The target was the regulatory protein MarR from Hallella multisaccharivorax.

Target sequence: MITDTCICHLHSLLRALNGIEADMQKATGLNLNEAMALCLLNGSEGDLMAGEIAEELGLTRSNTSKVIAVLEKEALIRRHVCPQDYRCQKFCITKKGKDKLEETKSKLSLPDELKEIE

Starting binder sequence: PPPSPEFIERVRKFLDNAEQLIDEIVKYAKEKSKDEDESEERREEARQMEKRMNRIIAKIRKELKMDDPDEDALEDFALMLILRLQKFLQFFFN

Modelled complex:
């Protein structure tokens, strides 16, 4: 059985993380799902289809399309046609996308619950 | 240049803290699910969120075991874990 103290701790952590997201959005212009998509594509060994991005992020197809559209409009990702199927499209992070991700990381501060020793 | 021992220790502590927090959230989610008759779809979504976080944790642990850990990779994985943890907490309290 979880205690009331544990719930207050988790709620406090959520408030701290929401603050970090707000700072990230002001600094970079990216929301949580957009930042997660860049991280996913940067860490992926291969390029990903929209369906794979949706599955990994736990997003609907519609929300995934919106995320991709934002990232593509900003030239942070690019699409290309699969060799075996012209209707298949895959996405990869661009150099600009990698730079944006590094900028995002440099401007984040961790909450005390997750903070590393300085 | 290889990451400093201080950086590696910070990543290890971050990972331990994250794992403990995930365990606490999962434990509470199971208790809440019993009280509120949550749908199987919501339970499956929670399981998928936990799975995604555990995969990132595994990648961090694998990188930490390498002879020359990649600091940029560790930072990317840590960022992804933080963002996934926030999404899990938003889901949990929603």
């Amino acid at each position: 059985m979880i205690t009331d103290t544990c719930i207050c701790h988790l709620h406090s952590l959520l408030r701290a993380l929401n603050g970090i997201e707000a700072d990230m959005q002001k600094a970079t212009g990216l929301n949580l799902n957009e930042a997660m998509a860049l991280c996913l594509l940067n860490g992926s060994e291969g390029d990903l289809m929209a369906g794979e991005i949706a599955e990994e992020l736990g997003l609907t197809r519609s929300n995934t399309s919106k995320v991709i559209a934002v990232l593509e409009k900003e030239a942070l990702i690019r699409r290309h046609v699969c060799p075996q199927d012209y209707r298949c499209q895959k996405f990869c992070i661009t150099k600009k996308g990698k730079d944006k991700l590094e900028e995002t990381k440099s401007k984040l501060s961790l909450p005390d619950e997750l903070k590393e020793i300085e | 240049p290889p990451p400093s021992p201080e950086f590696i220790e910070r990543v290890r502590k971050f990972l331990d803290n994250a794992e403990q927090l995930i365990d606490e959230i999962v434990k509470y989610a199971k208790e809440k699910s019993k009280d509120e008759d949550e749908s199987e779809e919501r339970r499956e979504e929670a399981r998928q969120m936990e799975k995604r976080m555990n995969r990132i944790i595994a990648k961090i642990r694998k990188e930490l075991k390498m002879d020359d850990p990649d600091e940029d990779a560790l930072e990317d994985f840590a960022l992804m874990l933080i963002l996934r943890l926030q999404k899990f907490l938003q889901f949990f309290f929603n």

All structures and binding effects described here are predictions, and experiments might show otherwise.

The first variant was K27L+Q86K. Binder Lys27 had no lasting contact, while Gln86 hydrogen-bonded to the target's Asn18, Glu21 and Leu17 backbone. The pair was expected to help and was kept. Lys86 retained the Asn18 bond and formed a salt bridge with Glu21. Since Leu27 made no lasting contact either, this charge pairing was the likelier cause.

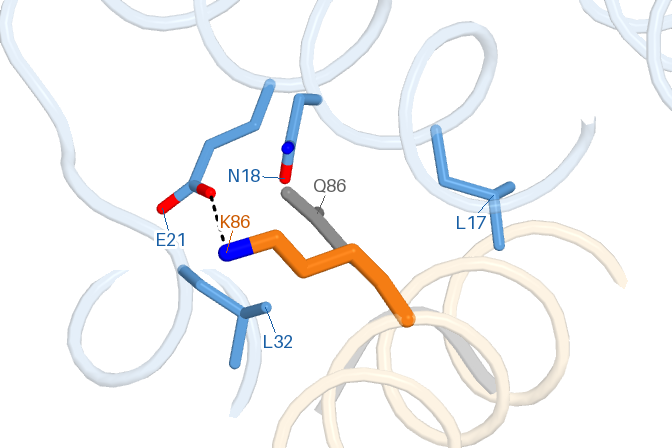
Q86K is shown with the old side chain in gray, the new in orange, and target Leu17, Asn18 and Glu21 in blue. Only one of the repeated predictions is pictured each time, with dashes for its possible hydrogen bonds; the description keeps to bonds found in a majority of the models.

N17E+L21I+E75D+M80L followed. Binder Asn17 grazed target Glu118, Leu21 touched Leu13, Glu75 touched Lys105, and Met80 lay against Met36, Cys39 and Leu40. Predicted to help, all four substitutions were carried forward. Asp75 and Leu80 kept the same partners, while Glu17 and Ile21 reached target Leu114 and Lys115. A better hold on that loop may have outweighed placing Glu17 near the target's like-charged Glu113.

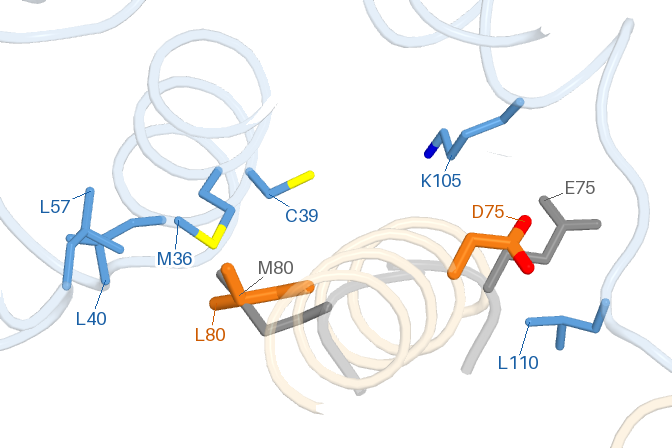
M80L and E75D appear with target Met36, Cys39, Leu40 and Lys105.

In E24Q+I25V+I82V+F93W, binder Glu24 had paired with target Lys115, Ile25 had touched Leu10, Ile82 had touched Leu110, and Phe93 had covered Ile7, Leu10 and His11. The set was expected to hurt greatly and was dropped. Trp93 added target Leu14, but Gln24 lost the salt bridge and Val82 scarcely reached Leu110, losses the larger ring perhaps could not offset.

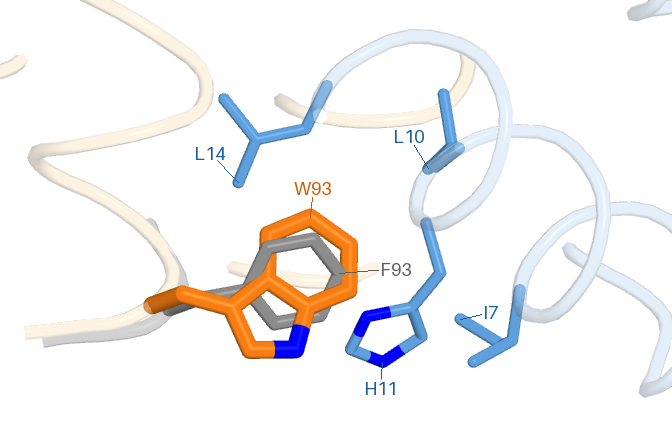
F93W is shown with target Ile7, Leu10, His11 and Leu14.

Y28F+F92L changed two binder rings near target Ile7, which Tyr28 brushed and Phe92 rested against. This variant was expected to help and became the best design so far. Leu92 made no lasting contact, but Phe28 settled against target Ile2, Ile7 and Leu10, and binder Glu24 gained a hydrogen bond to target His9. A ring without a hydroxyl plausibly suited this nonpolar patch better.

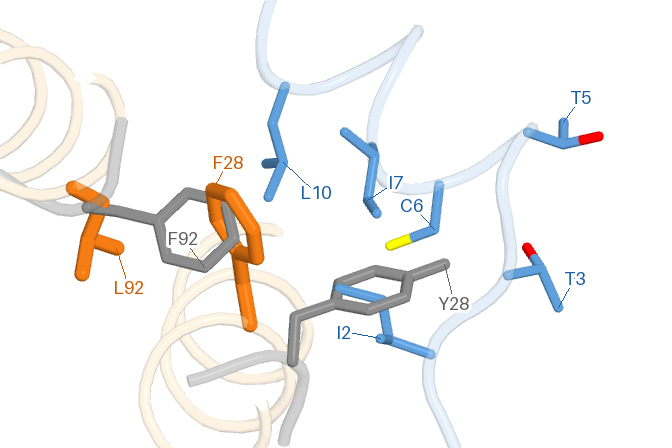
Y28F and F92L appear beside target Ile2, Ile7 and Leu10.

Next came R10V+I25L+L27R+L83P. Binder Arg10 had no regular partner, Ile25 touched target Leu10, Leu27 now touched Ile2, and Leu83 met Leu32, Ala35 and Met36. The combination was predicted to hurt severely and was discarded. No reliable bound structure emerged, so contacts could not explain the result, although proline may have disrupted the binder's third helix.

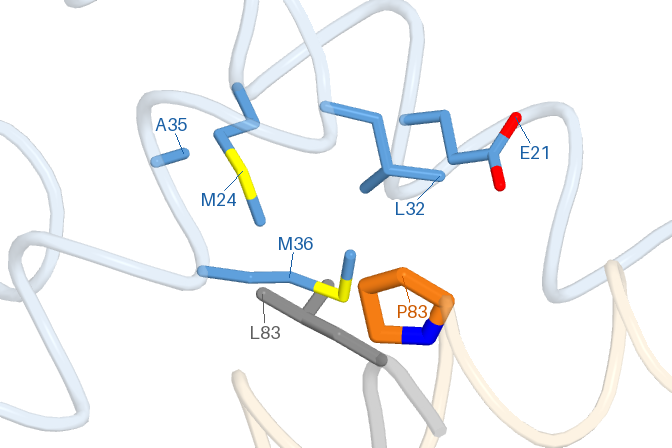
The L83P site is shown with target Leu32, Ala35 and Met36.

L79I+L85H replaced binder Leu79, which lay against target Cys39, Lys105 and Leu108, and Leu85, which grazed Leu17. Expected to hurt greatly, the pair was set aside. Ile79 lost Leu108, while His85 still only grazed Leu17. Either the altered branching or a polar ring in nonpolar surroundings could have been responsible.

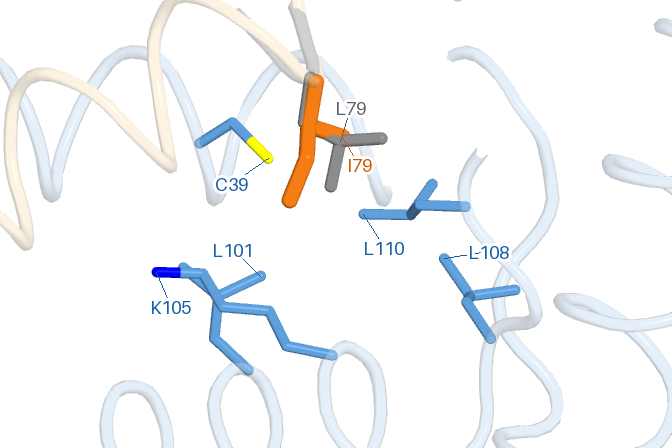
L79I appears with target Cys39, Lys105 and Leu108.

Before E17L+I25K+F77L+L85F, binder Glu17 touched target Lys115, Ile25 touched Leu10, Phe77 touched Gly43, and Leu85 brushed Leu17. These substitutions were expected to hurt badly, and none was kept. Leu17 and Phe85 of the binder found nonpolar partners, but Glu24 lost its bond to target His9. Lys25 also brought a charge beside target Leu10, probably a poor match.

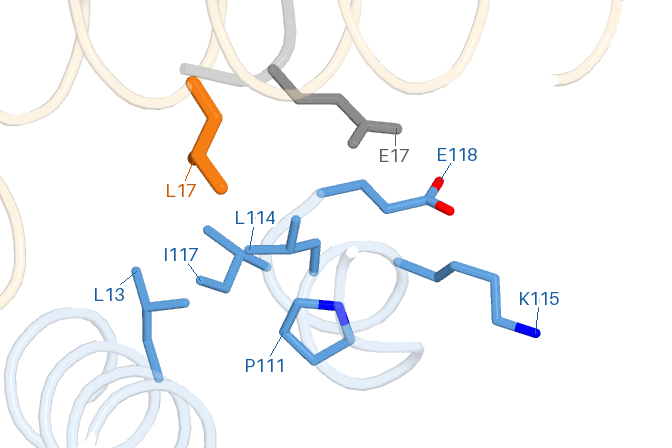
E17L is shown with target Leu114, Lys115 and Ile117.

E24P+L89F+F93Q altered binder Glu24, bonded to target His9, along with Leu89 and Phe93, which both touched target Leu10 and Leu14. The prediction was that it would hurt greatly, and it was rejected. Phe89 added target Leu17, but Gln93 gave up nearly all of the ring's contacts. Pro24 lost the hydrogen bond and may also have distorted the first helix.

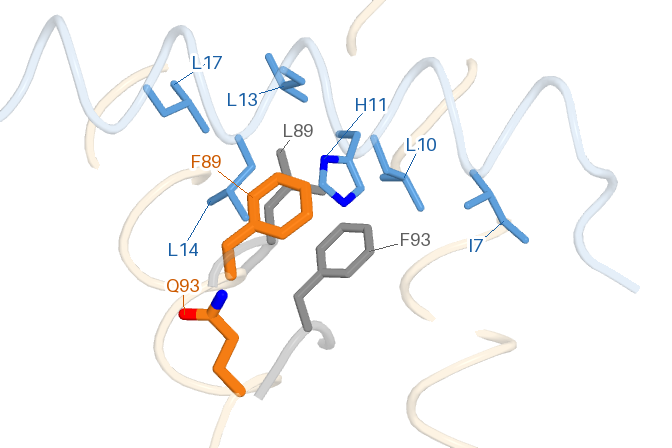
L89F and F93Q appear with target Leu10, Leu13, Leu14 and Leu17.

In R10I+D75T+F77N+Q90G, binder Arg10 had lacked a partner, Asp75 had grazed target Lys105, Phe77 had touched Gly43, and Gln90 had touched Leu14. The variant was expected to hurt severely and went no further. Although Ile10 and Thr75 gained contacts, Asn77 left the interface and Gly90 nearly did. Glycine's flexibility might also have weakened the third helix.

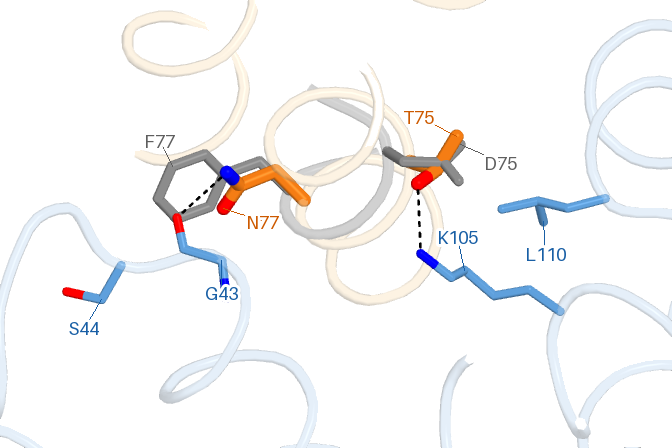
D75T and F77N are shown with target Gly43, Lys105 and Leu110.

L79A+Q90E revisited binder Leu79, against target Cys39, Lys105 and Leu108, and Gln90, against Leu14. It was expected to hurt and was not retained. Ala79 reached only Lys105, and Glu90 sat near target Glu21, suggesting both lost packing and charge repulsion.

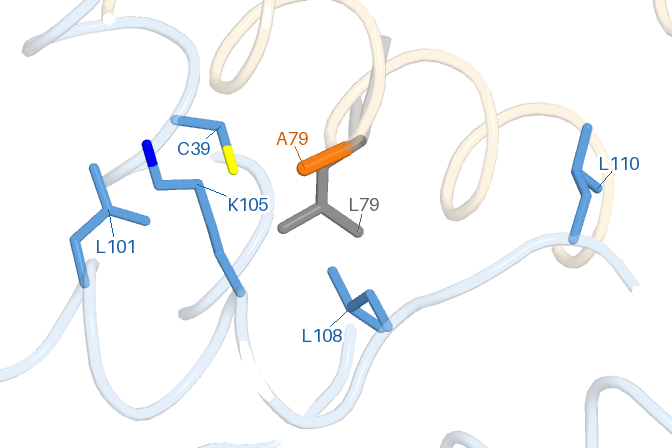
L79A appears beside target Cys39, Lys105 and Leu108.

E31L+D75Q removed two binder acids: Glu31, which touched target Ile2, and Asp75, which brushed Lys105. Predicted to hurt greatly, it was dropped. Leu31 still touched Ile2 and Gln75 remained peripheral, so their contacts did not explain so large an effect.

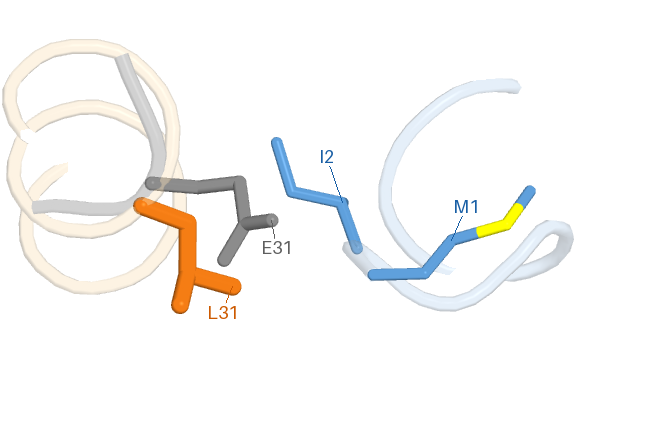
E31L is shown with target Met1 and Ile2.

E24S+D76Q replaced binder Glu24, bonded to target His9, and Asp76, which hydrogen-bonded to Asn42 and formed a salt bridge with Lys105. Together they were expected to hurt badly, and neither was kept. Both new side chains only skimmed the target, so specific interactions had apparently been lost with little in return.

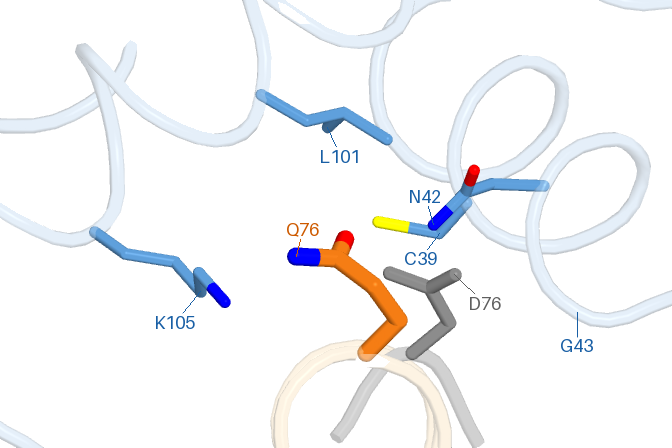
D76Q appears with target Cys39, Asn42, Leu101 and Lys105.

In R10G+D16A+F28Y+R55K, binder Arg10 and Asp16 had lacked lasting contacts, Phe28 had covered target Ile2, Ile7 and Leu10, and Arg55 had paired with Glu56. The set was expected to hurt greatly and was discarded. Tyr28 and Lys55 kept the same partners, leaving the cause unclear, though the restored hydroxyl or a helix-loosening glycine could have contributed.

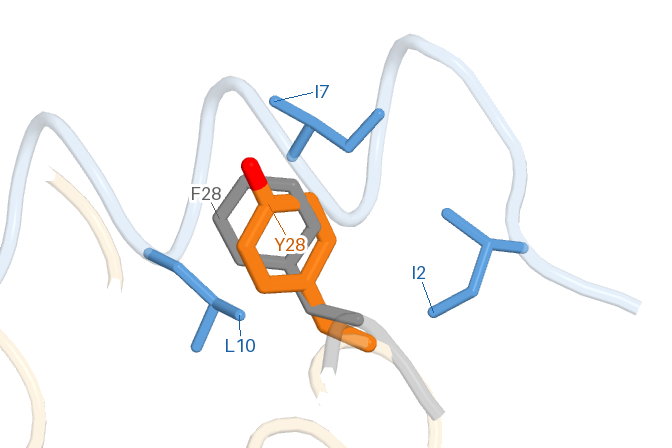
F28Y is shown with target Ile2, Ile7 and Leu10.

E17I+I82L+L92V+F93M came next. Binder Glu17 touched target Lys115, Ile82 touched Leu110 and Leu114, Leu92 had no partner, and Phe93 spanned Ile7, Leu10, His11 and Leu14. Expected to hurt, the variant was rejected. Leu82 shifted to target Leu17 and Met93 lost Ile7, suggesting that shape mattered even among hydrophobic side chains.

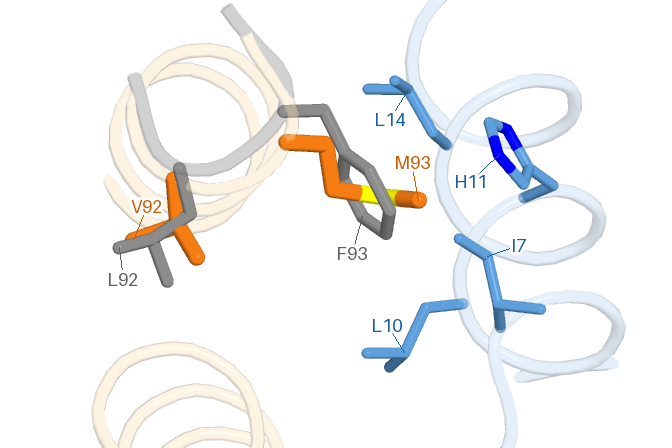
F93M and L92V appear with target Ile7, Leu10, His11 and Leu14.

E17K+L83I changed binder Glu17, beside target Lys115, and Leu83, against Leu32, Ala35 and Met36. The pair was predicted to hurt, leaving the best design so far unchanged. Lys17 moved to target Leu114, and Ile83 lost Ala35, perhaps because branching closer to the backbone fitted less well.

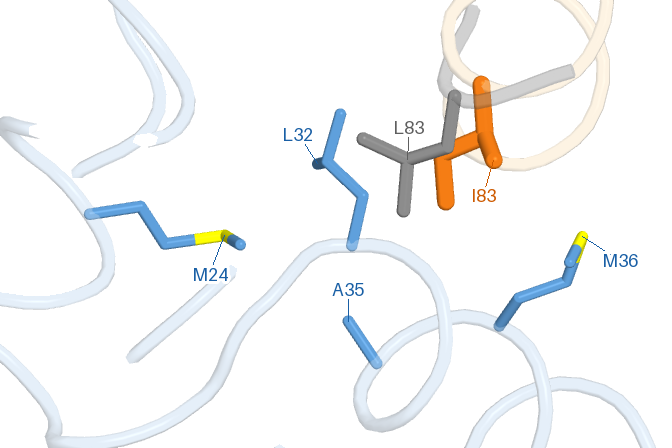
L83I is shown with target Leu32, Ala35 and Met36.

In Q20K+D76L+K86Y, binder Gln20 had no partner, Asp76 had bonded to target Asn42 and Lys105, and Lys86 had bonded to Asn18 and Glu21 while touching Leu14 and Leu17. The three substitutions were expected to help and were kept. Lys20 made no lasting contact, Leu76 lay against target Cys39, Asn42 and Leu101, and Tyr86 reached Ile20 and Leu32 as well as the lysine's former neighbors. Broader packing probably repaid the two lost salt bridges, although no variant isolated either substitution.

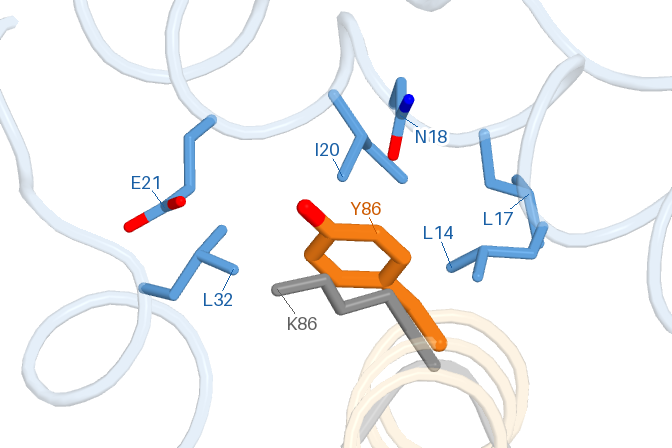
K86Y appears with target Leu14, Leu17, Asn18, Ile20, Glu21 and Leu32.

That variant was the best overall and was predicted to bind far better than the starting design. It carried N17E+Q20K+L21I+K27L+Y28F+E75D+D76L+M80L+Q86Y+F92L.

Final binder sequence: PPPSPEFIERVRKFLDEAEKIIDEIVLFAKEKSKDEDESEERREEARQMEKRMNRIIAKIRKELKMDDPDEDALDLFALLLILRLYKFLQFLFN

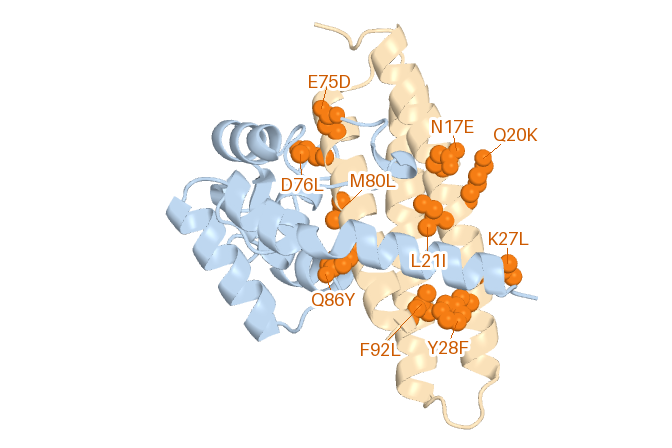
The final complex is shown with the target in pale blue, the binder in pale orange, and side chains that differ from the start as orange spheres.

Taken together, the predictions favored a broad hydrophobic face on the binder's first and third helices. Phenylalanines at 28 and 93, supported by Ile21, Ile25 and Leu89, covered the target's nonpolar stretch from Ile2 to Leu14. Binder leucines at 76, 79, 80 and 83 met the patch around target Met36 and Cys39, Ile82 met target Leu110, and a large aromatic at 86 spanned the surface around target Leu17. Polar side chains suited places with a specific partner: binder Glu24 with target His9, Arg55 with Glu56, and Asp75 with Lys105.

Because substitutions always came in groups, the lessons for single positions remain inferences. The predictions disfavored variants that put proline or glycine in the helices, placed a charge at 25, replaced Glu24 or Phe93, or shortened or rebranched the side chains at 79, 82 and 83. Giving up a salt bridge was favored where close packing took its place.